# Fitting a minibinder to an Arcticibacter acetyltransferase

A tyrosine on one of the target's helices meets side chains from three strands of the starting binder. The target is a GCN5-related N-acetyltransferase from Arcticibacter, possibly a single domain of it, and the minibinder has 85 residues. Nothing was measured: all structures and outcomes here are computed predictions.

Target: MLAEDLNTAVAFAGYSISDTDPTLLKVHKLYVQHAEHGKGIGRLLLQYIENESLKAGISKLELNVNRQNKAFDFYKRQGFEIFKEEDIPYYNYWMNDFILRKQLI

Starting binder: QEREYFVFIFPKKSLSKKNLAKIFKRIAKKIADDLDEGEKKKLVKKLKKAAKKVLKLLKKSDDDNAIAISIMDDDSVEAVPYKDN

Computed backbone of the complex, before any changes:
């Protein structure tokens, strides 16, 4: 008798169009479930967002990722590049983020 | 200030008429770990609203497609078939 787990591949994101640059779409709350990170579902999510972004006149996607997050390699494979590095004070230490951008055609 | 949109991608093969409500319920619970309780309640309500649209899409004959569910902050909900290029 094994615990039944619904191992359903899913990815989701929240996103918004920048108030200061209407050609920039900011992706946030990005999540890819389970060990599917290197498989198709995360790529499908980003591809969907890219396609919808192009229809809306967006030319750039942006997202933040912690520098130690292993998903960085995934975003790089999807064509994201480091745009900026931020260090955000948090209590008595720093939160270290990459700001990644992808230029769309 | 900035309008926020949410999108969910489900592989069509992972959904069925028999398990749709169970899948949405469990996935909303797992995905909503980063959401507060009010956001969780709104998400579940919007996913239930999308379920009828999803059932119609599951009847299509295309294989290996996904279903994209888009949710806007004005409570509009879209469900469309999505195919990887």
């Amino acid at each position: 008798m094994l615990a039944e787990d619904l191992n359903t591949a899913v990815a989701f994101a929240g996103y918004s169009i920048s108030d200061t640059d209407p050609t920039l779409l900011k992706v946030h709350k990005l999540y890819v479930q389970h060990a599917e990170h290197g498989k198709g579902i995360g790529r499908l999510l980003l591809q969907y967002i890219e396609n919808e972004s192009l229809k809306a006149g967006i030319s750039k996607l942006e997202l933040n990722v912690n520098r130690q997050n292993k998903a960085f390699d995934f975003y790089k494979r999807q064509g994201f590049e480091i745009f900026k590095e931020e260090d955000i004070p948090y209590y008595n230490y720093w939160m270290n983020d990459f700001i990644l951008r992808k230029q769309l055609i | 200030q900035e309008r926020e949109y949410f999108v969910f991608i489900f592989p069509k093969k992972s959904l069925s008429k028999k398990n749709l409500a169970k899948i949405f319920k469990r996935i909303a619970k797992k995905i909503a770990d980063d959401l507060d309780e009010g956001e969780k309640k709104k998400l579940v309500k919007k996913l239930k609203k999308a379920a009828k649209k999803v059932l119609k899409l599951l009847k299509k004959s295309d294989d290996d497609n996904a279903i994209a569910i888009s949710i806007m902050d004005d409570d509009s909900v879209e469900a469309v078939p999505y195919k990887d290029n």

That tyrosine is the target's Y48. Beside it, the binder's first strand pairs with the target strand running from A9 to Y15, and the binder's first helix covers target T8, V10 and F12. Each mutant is compared with the parent sequence, the best design so far. Replacements are always in the binder.

## E4Q/S14L

Problem: How does E4Q/S14L alter the way the binder recognises the target?

Solution: Recognition is predicted to worsen, so the parent sequence stays. Binder loop residue E4 forms a salt bridge with target K29, which neutral glutamine cannot keep. In another loop, L14 fits more closely than serine against target T8 and A9, and binder D34 takes up K29. These gains apparently fall short, though neither replacement can be blamed alone.

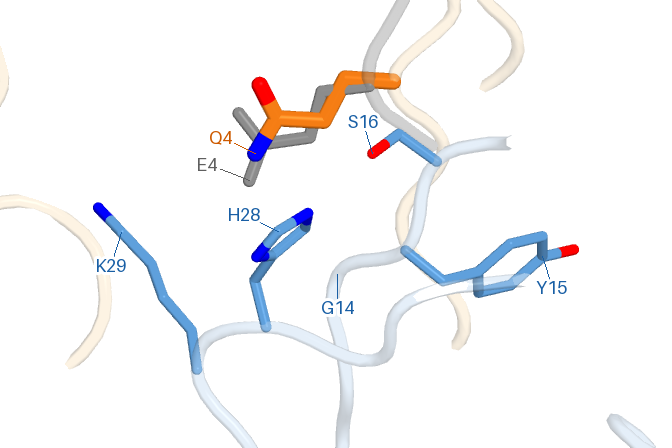
E4Q near target Y15, H28 and K29, with the old side chain gray, the new one orange and target residues blue. The close-ups each come from a single predicted structure, whose polar contacts are dashed; only those that persist from model to model count as bonds in the text.

## F8I/F10L

Problem: Would F8I/F10L likely compromise the binder's hold on the target?

Solution: Unlikely; the hold is predicted to tighten, and both replacements carry forward. These first-strand positions keep their partners, 8 against target F12 and 10 against target V10. Binder F6 and K30 now reach F12 too, while binder E2 loses contacts. Smaller hydrophobic side chains may let their neighbours settle around the target's ring.

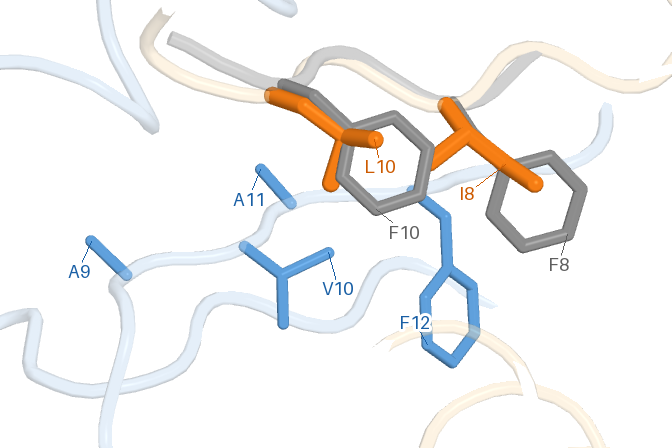
F8I/F10L beside target V10 and F12.

## E2R

Problem: Is E2R worth making?

Solution: Not for binding; no change is expected, and the parent sequence stays. Binder loop residue E2 lies near the like charge of target D19. Arginine removes that repulsion but only grazes target Y15 and S16. The pose shifts, with binder E4 replacing Y5 as the backbone partner of target Y15, for no net gain.

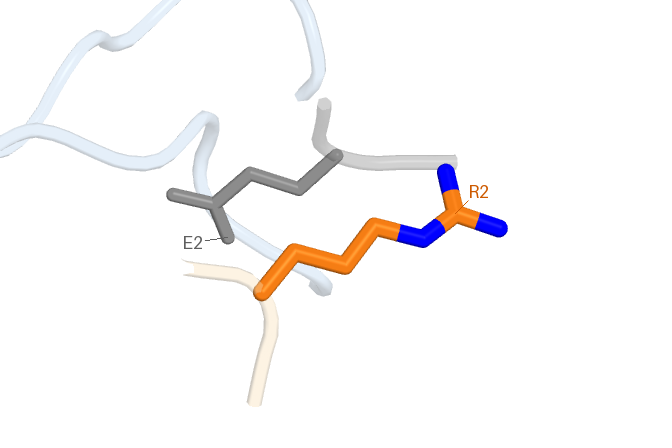
E2R, with the old binder laid onto the new pose and no target residue close enough to draw.

## N19S/Y82H

Problem: Is the N19S/Y82H mutant worth pursuing for binding?

Solution: No, it is predicted to bind far worse and is dropped. In the parent sequence, binder N19 on the first helix hardly reaches target D5. Binder Y82, on the third strand, lies against target L44 and Y48 and hydrogen-bonds to the Y48 backbone. Smaller, more polar histidine may cover this patch poorly, but the mutant has no reliable placement from which to read contacts.

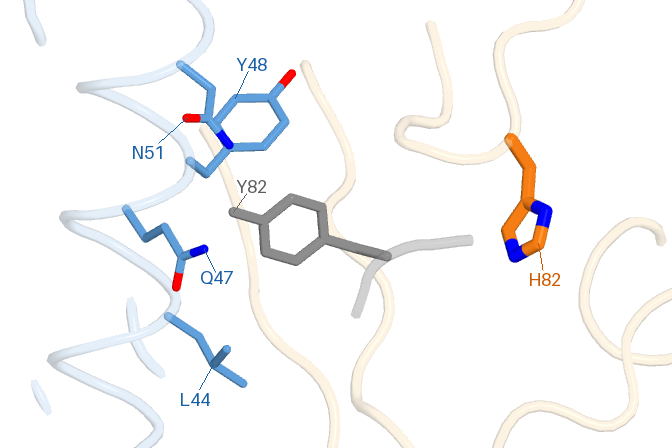
Y82H laid onto the earlier design's pose, near target L44, Q47, Y48 and N51.

## L10N/I23Q

Problem: Which binds the target more strongly, L10N/I23Q or the parent sequence?

Solution: The parent sequence is predicted to be far stronger, and stays. N10 gains a backbone hydrogen bond with target A9 but gives up leucine's contact with target V10. On the first helix, Q23 meets target T8 as isoleucine does. The pose also shifts. Two polar amides probably suit this hydrophobic surface poorly, though their separate effects are unknown.

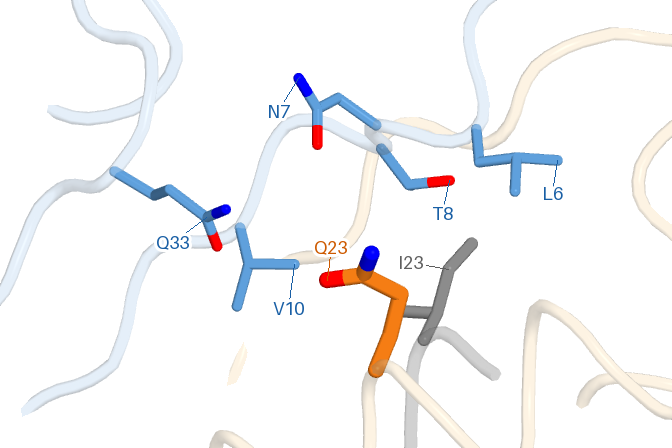
I23Q near target T8, V10 and Q33.

## P11R

Problem: How does P11R alter recognition of the target?

Solution: Recognition is predicted to improve, and R11 carries forward. Proline in the binder's first strand touches target A9 and I41 but has no backbone NH to donate. Arginine keeps both contacts, pairs its backbone with A9 and hydrogen-bonds to the backbone of target K39. The longer strand pairing and the extra bond plausibly explain the gain.

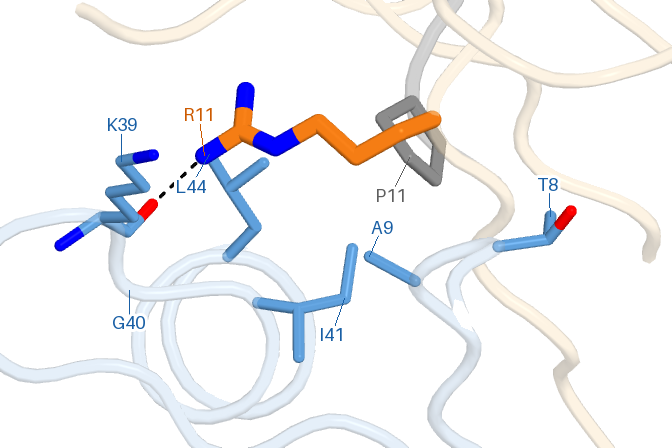
P11R beside target A9, K39 and I41.

## I23V

Problem: Would I23V likely weaken the binder's hold?

Solution: Unlikely; the predicted hold is about the same, so I23 stays. Valine, one carbon shorter, still meets target T8 but loses target V10, and binder I27 loses target F12. This helix position seems to tolerate a smaller hydrophobic residue.

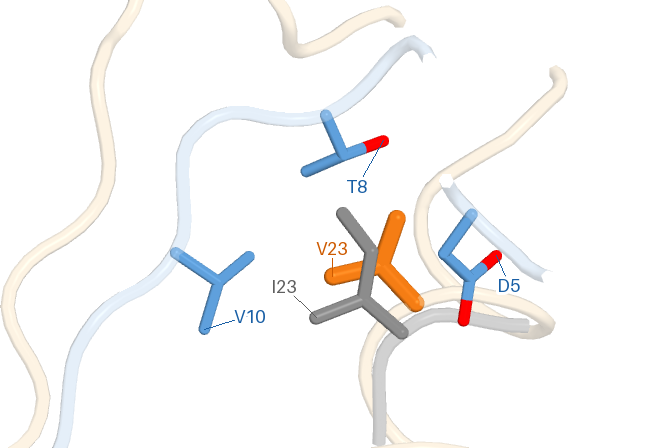
I23V near target T8 and V10.

## F6Y/V7A

Problem: Is F6Y/V7A worth making?

Solution: Probably, yes. A gain in binding is predicted, and both replacements join the parent sequence. On the first strand, Y6 keeps only target G14 of phenylalanine's partners, losing F12 and A13. A7 loses target Y15 but retains target Y48, I49 and the backbone bond to A13. Binder E2 and K13 gain contacts with target K26 and H37, respectively. Alanine may seat the strand more comfortably, but the contacts do not clearly explain the gain or credit either replacement.

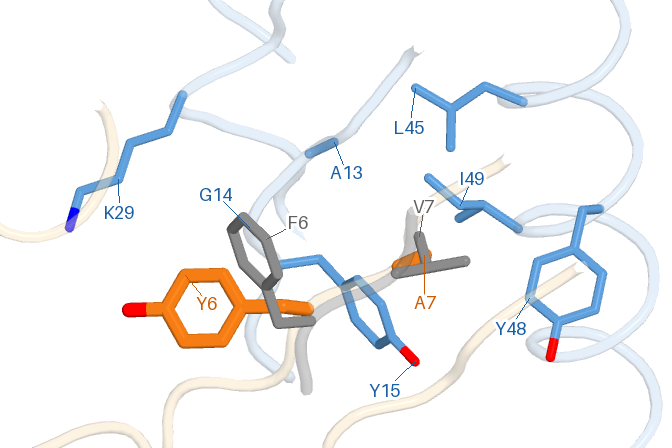
F6Y/V7A near target G14, Y15, Y48 and I49.

## I27V/N85Q

Problem: Is the I27V/N85Q mutant worth pursuing?

Solution: Not for binding, which is predicted to be unchanged; neither replacement is kept. Valine on the first helix preserves isoleucine's hydrophobic contact with target F12. At the binder's C-terminus, asparagine and glutamine both only brush target Q47.

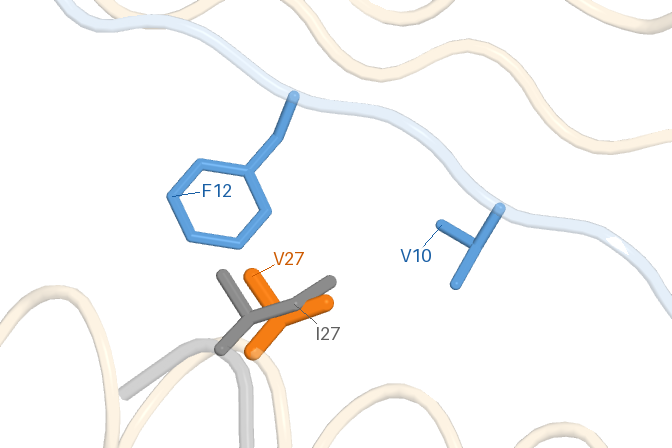
I27V beside target V10 and F12.

## Q1Y/A7F

Problem: How does Q1Y/A7F rank against the parent sequence?

Solution: The parent sequence is predicted to bind far more strongly and is retained. Unlike glutamine, N-terminal Y1 bonds through its backbone to target D19 and lies against target K26, while binder E2 loses both partners and target S16. F7 adds target Y15 and E52 to alanine's contacts. Its ring may crowd the space between the target's strand and helix, although Q1Y could share the blame.

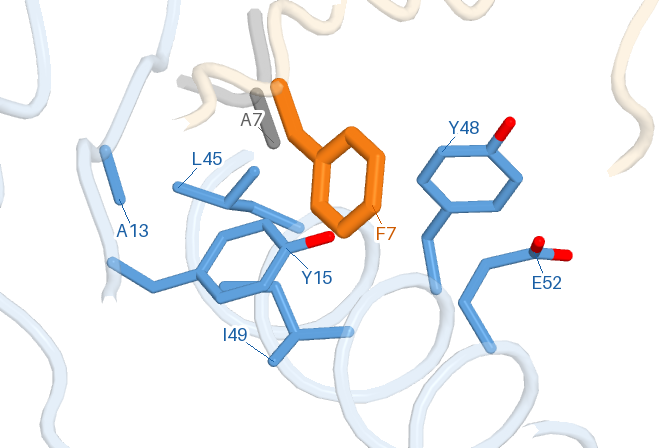
A7F among target Y15, Y48, I49 and E52.

## N85Q

Problem: How does N85Q alone alter recognition?

Solution: Predicted recognition is unchanged, so N85 stays. The longer glutamine makes fuller contact with target Q47, and small gains and losses appear elsewhere. The binder's C-terminus seems to contribute little with either amide.

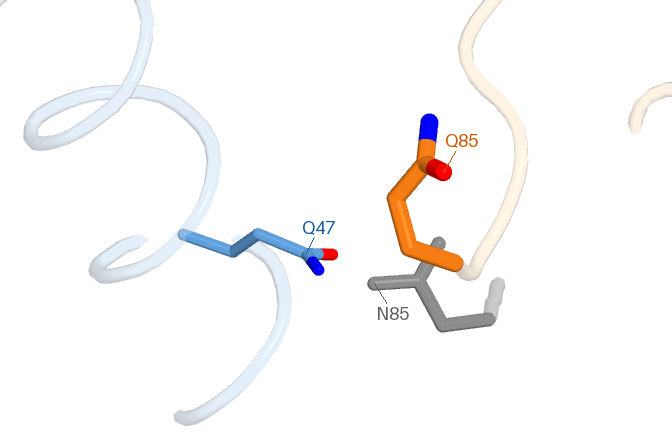
N85Q beside target Q47.

## K30I/D33E

Problem: Would K30I/D33E likely compromise the hold?

Solution: Unlikely; the modelled hold stays about the same, as does the parent sequence. Both positions lie on the binder's first helix. Isoleucine meets target F12 and Y31 just as lysine does, suggesting that lysine's hydrocarbon stem is enough. Neither acid at 33 makes lasting contact with the target.

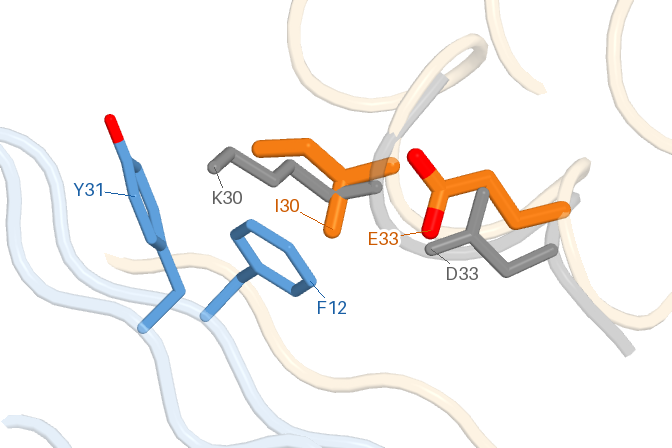
K30I/D33E with target F12 and Y31.

## Y82F

Problem: Is Y82F worth making?

Solution: Not for binding; no change is expected, and Y82 stays. Removing the hydroxyl costs the hydrogen bond to the target's Y48 backbone, but the ring still covers target L44 and Y48 and adds Q47. The ring therefore seems to matter more than the bond.

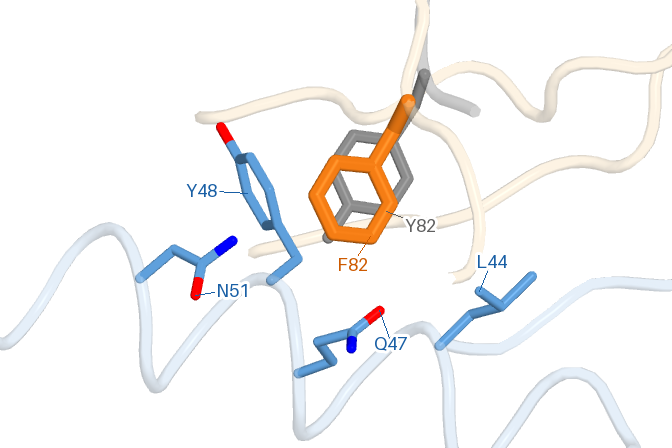
Y82F against target L44, Q47 and Y48.

## I8W/Y82L

Problem: Is the I8W/Y82L mutant worth pursuing?

Solution: No, its predicted binding is far worse, and it is dropped. W8 still meets target F12, but L82 loses target Y48 and scarcely reaches L44. Binder I9 gains contacts with target V10 and A11 while losing L44 and Y48. Tryptophan's bulk, the missing ring at 82, or both may draw the binder off the target's helix.

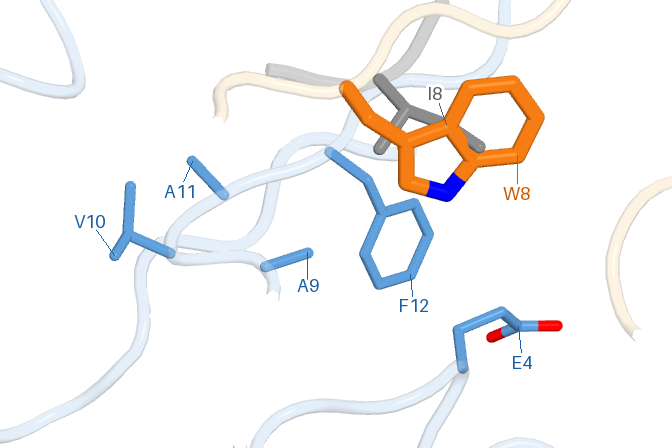
I8W near target V10, A11 and F12.

## A7D/N85S

Problem: Which binds more strongly, A7D/N85S or the parent sequence?

Solution: The parent sequence, by a wide predicted margin, so it stays. D7 keeps the backbone pairing and hydrogen-bonds to target Y15, but loses target I49. Terminal S85 only skims target R43, much as asparagine skims Q47. Burying a charge in the hydrophobic space at 7 is the likelier cost, though it is not tested alone.

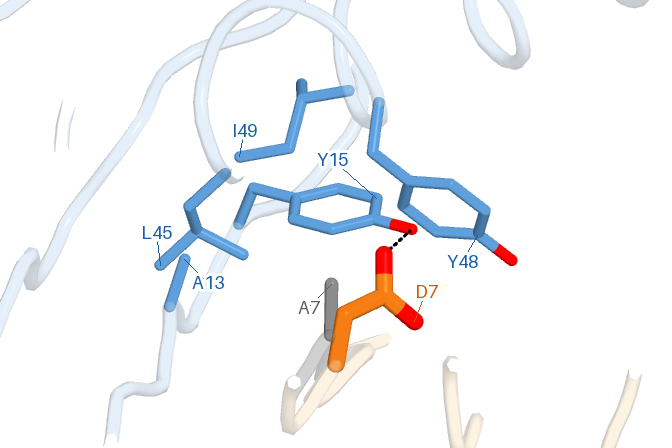
A7D among target Y15, L45, Y48 and I49.

## E4Q/I27V

Problem: How does E4Q/I27V alter recognition?

Solution: Recognition is predicted to be unchanged, and neither replacement is kept. V27 again preserves the contact with target F12. Binder E4 hydrogen-bonds to target H28 in this parent sequence, and glutamine loses that bond. Unlike in E4Q/S14L, there is no salt bridge from E4 to target K29 to lose, which may explain the milder result.

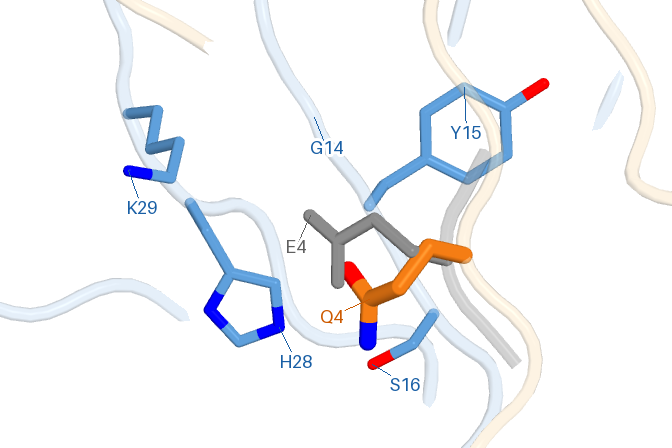
E4Q near target Y15, S16 and H28.

## The best design

The best design carries F6Y/V7A/F8I/F10L/P11R. It is predicted to bind far better than the starting binder, with a confidently modelled interface.

Final binder: QEREYYAIILRKKSLSKKNLAKIFKRIAKKIADDLDEGEKKKLVKKLKKAAKKVLKLLKKSDDDNAIAISIMDDDSVEAVPYKDN

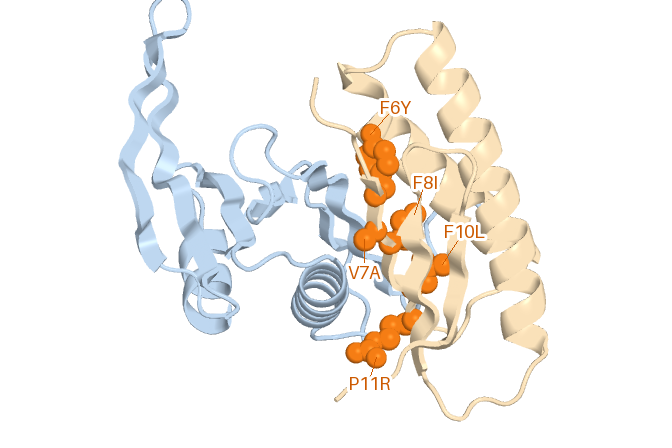
The final complex, with the target pale blue, the binder pale orange and side chains that differ from the start as orange spheres.

## What this target wants

The predictions favor a binder strand whose positions 5, 7, 9 and 11 pair with the backbone of target Y15, A13, A11 and A9. Arginine outperforms proline at 11, where it also reaches the target's K39 backbone.

Toward the target's helix, they favor a small nonpolar residue at 7, here alanine alongside binder Y6, and a six-membered aromatic ring at 82. Binder I9, A68 and S70 also meet target Y48 but are never varied. Across the strand, medium-sized hydrophobic residues at 8 and 10 suit target F12 and V10. Binder helix positions 23, 27 and 30 add cover and tolerate the aliphatic replacements tried, while the changes at 2 and 85, each tested alone, make little difference.

The predictions argue against bulk or charge at 7, tryptophan at 8, polar amides at 10 and 23, and histidine or leucine at 82. Each of these warnings comes from a double mutant, so the individual blame remains an inference.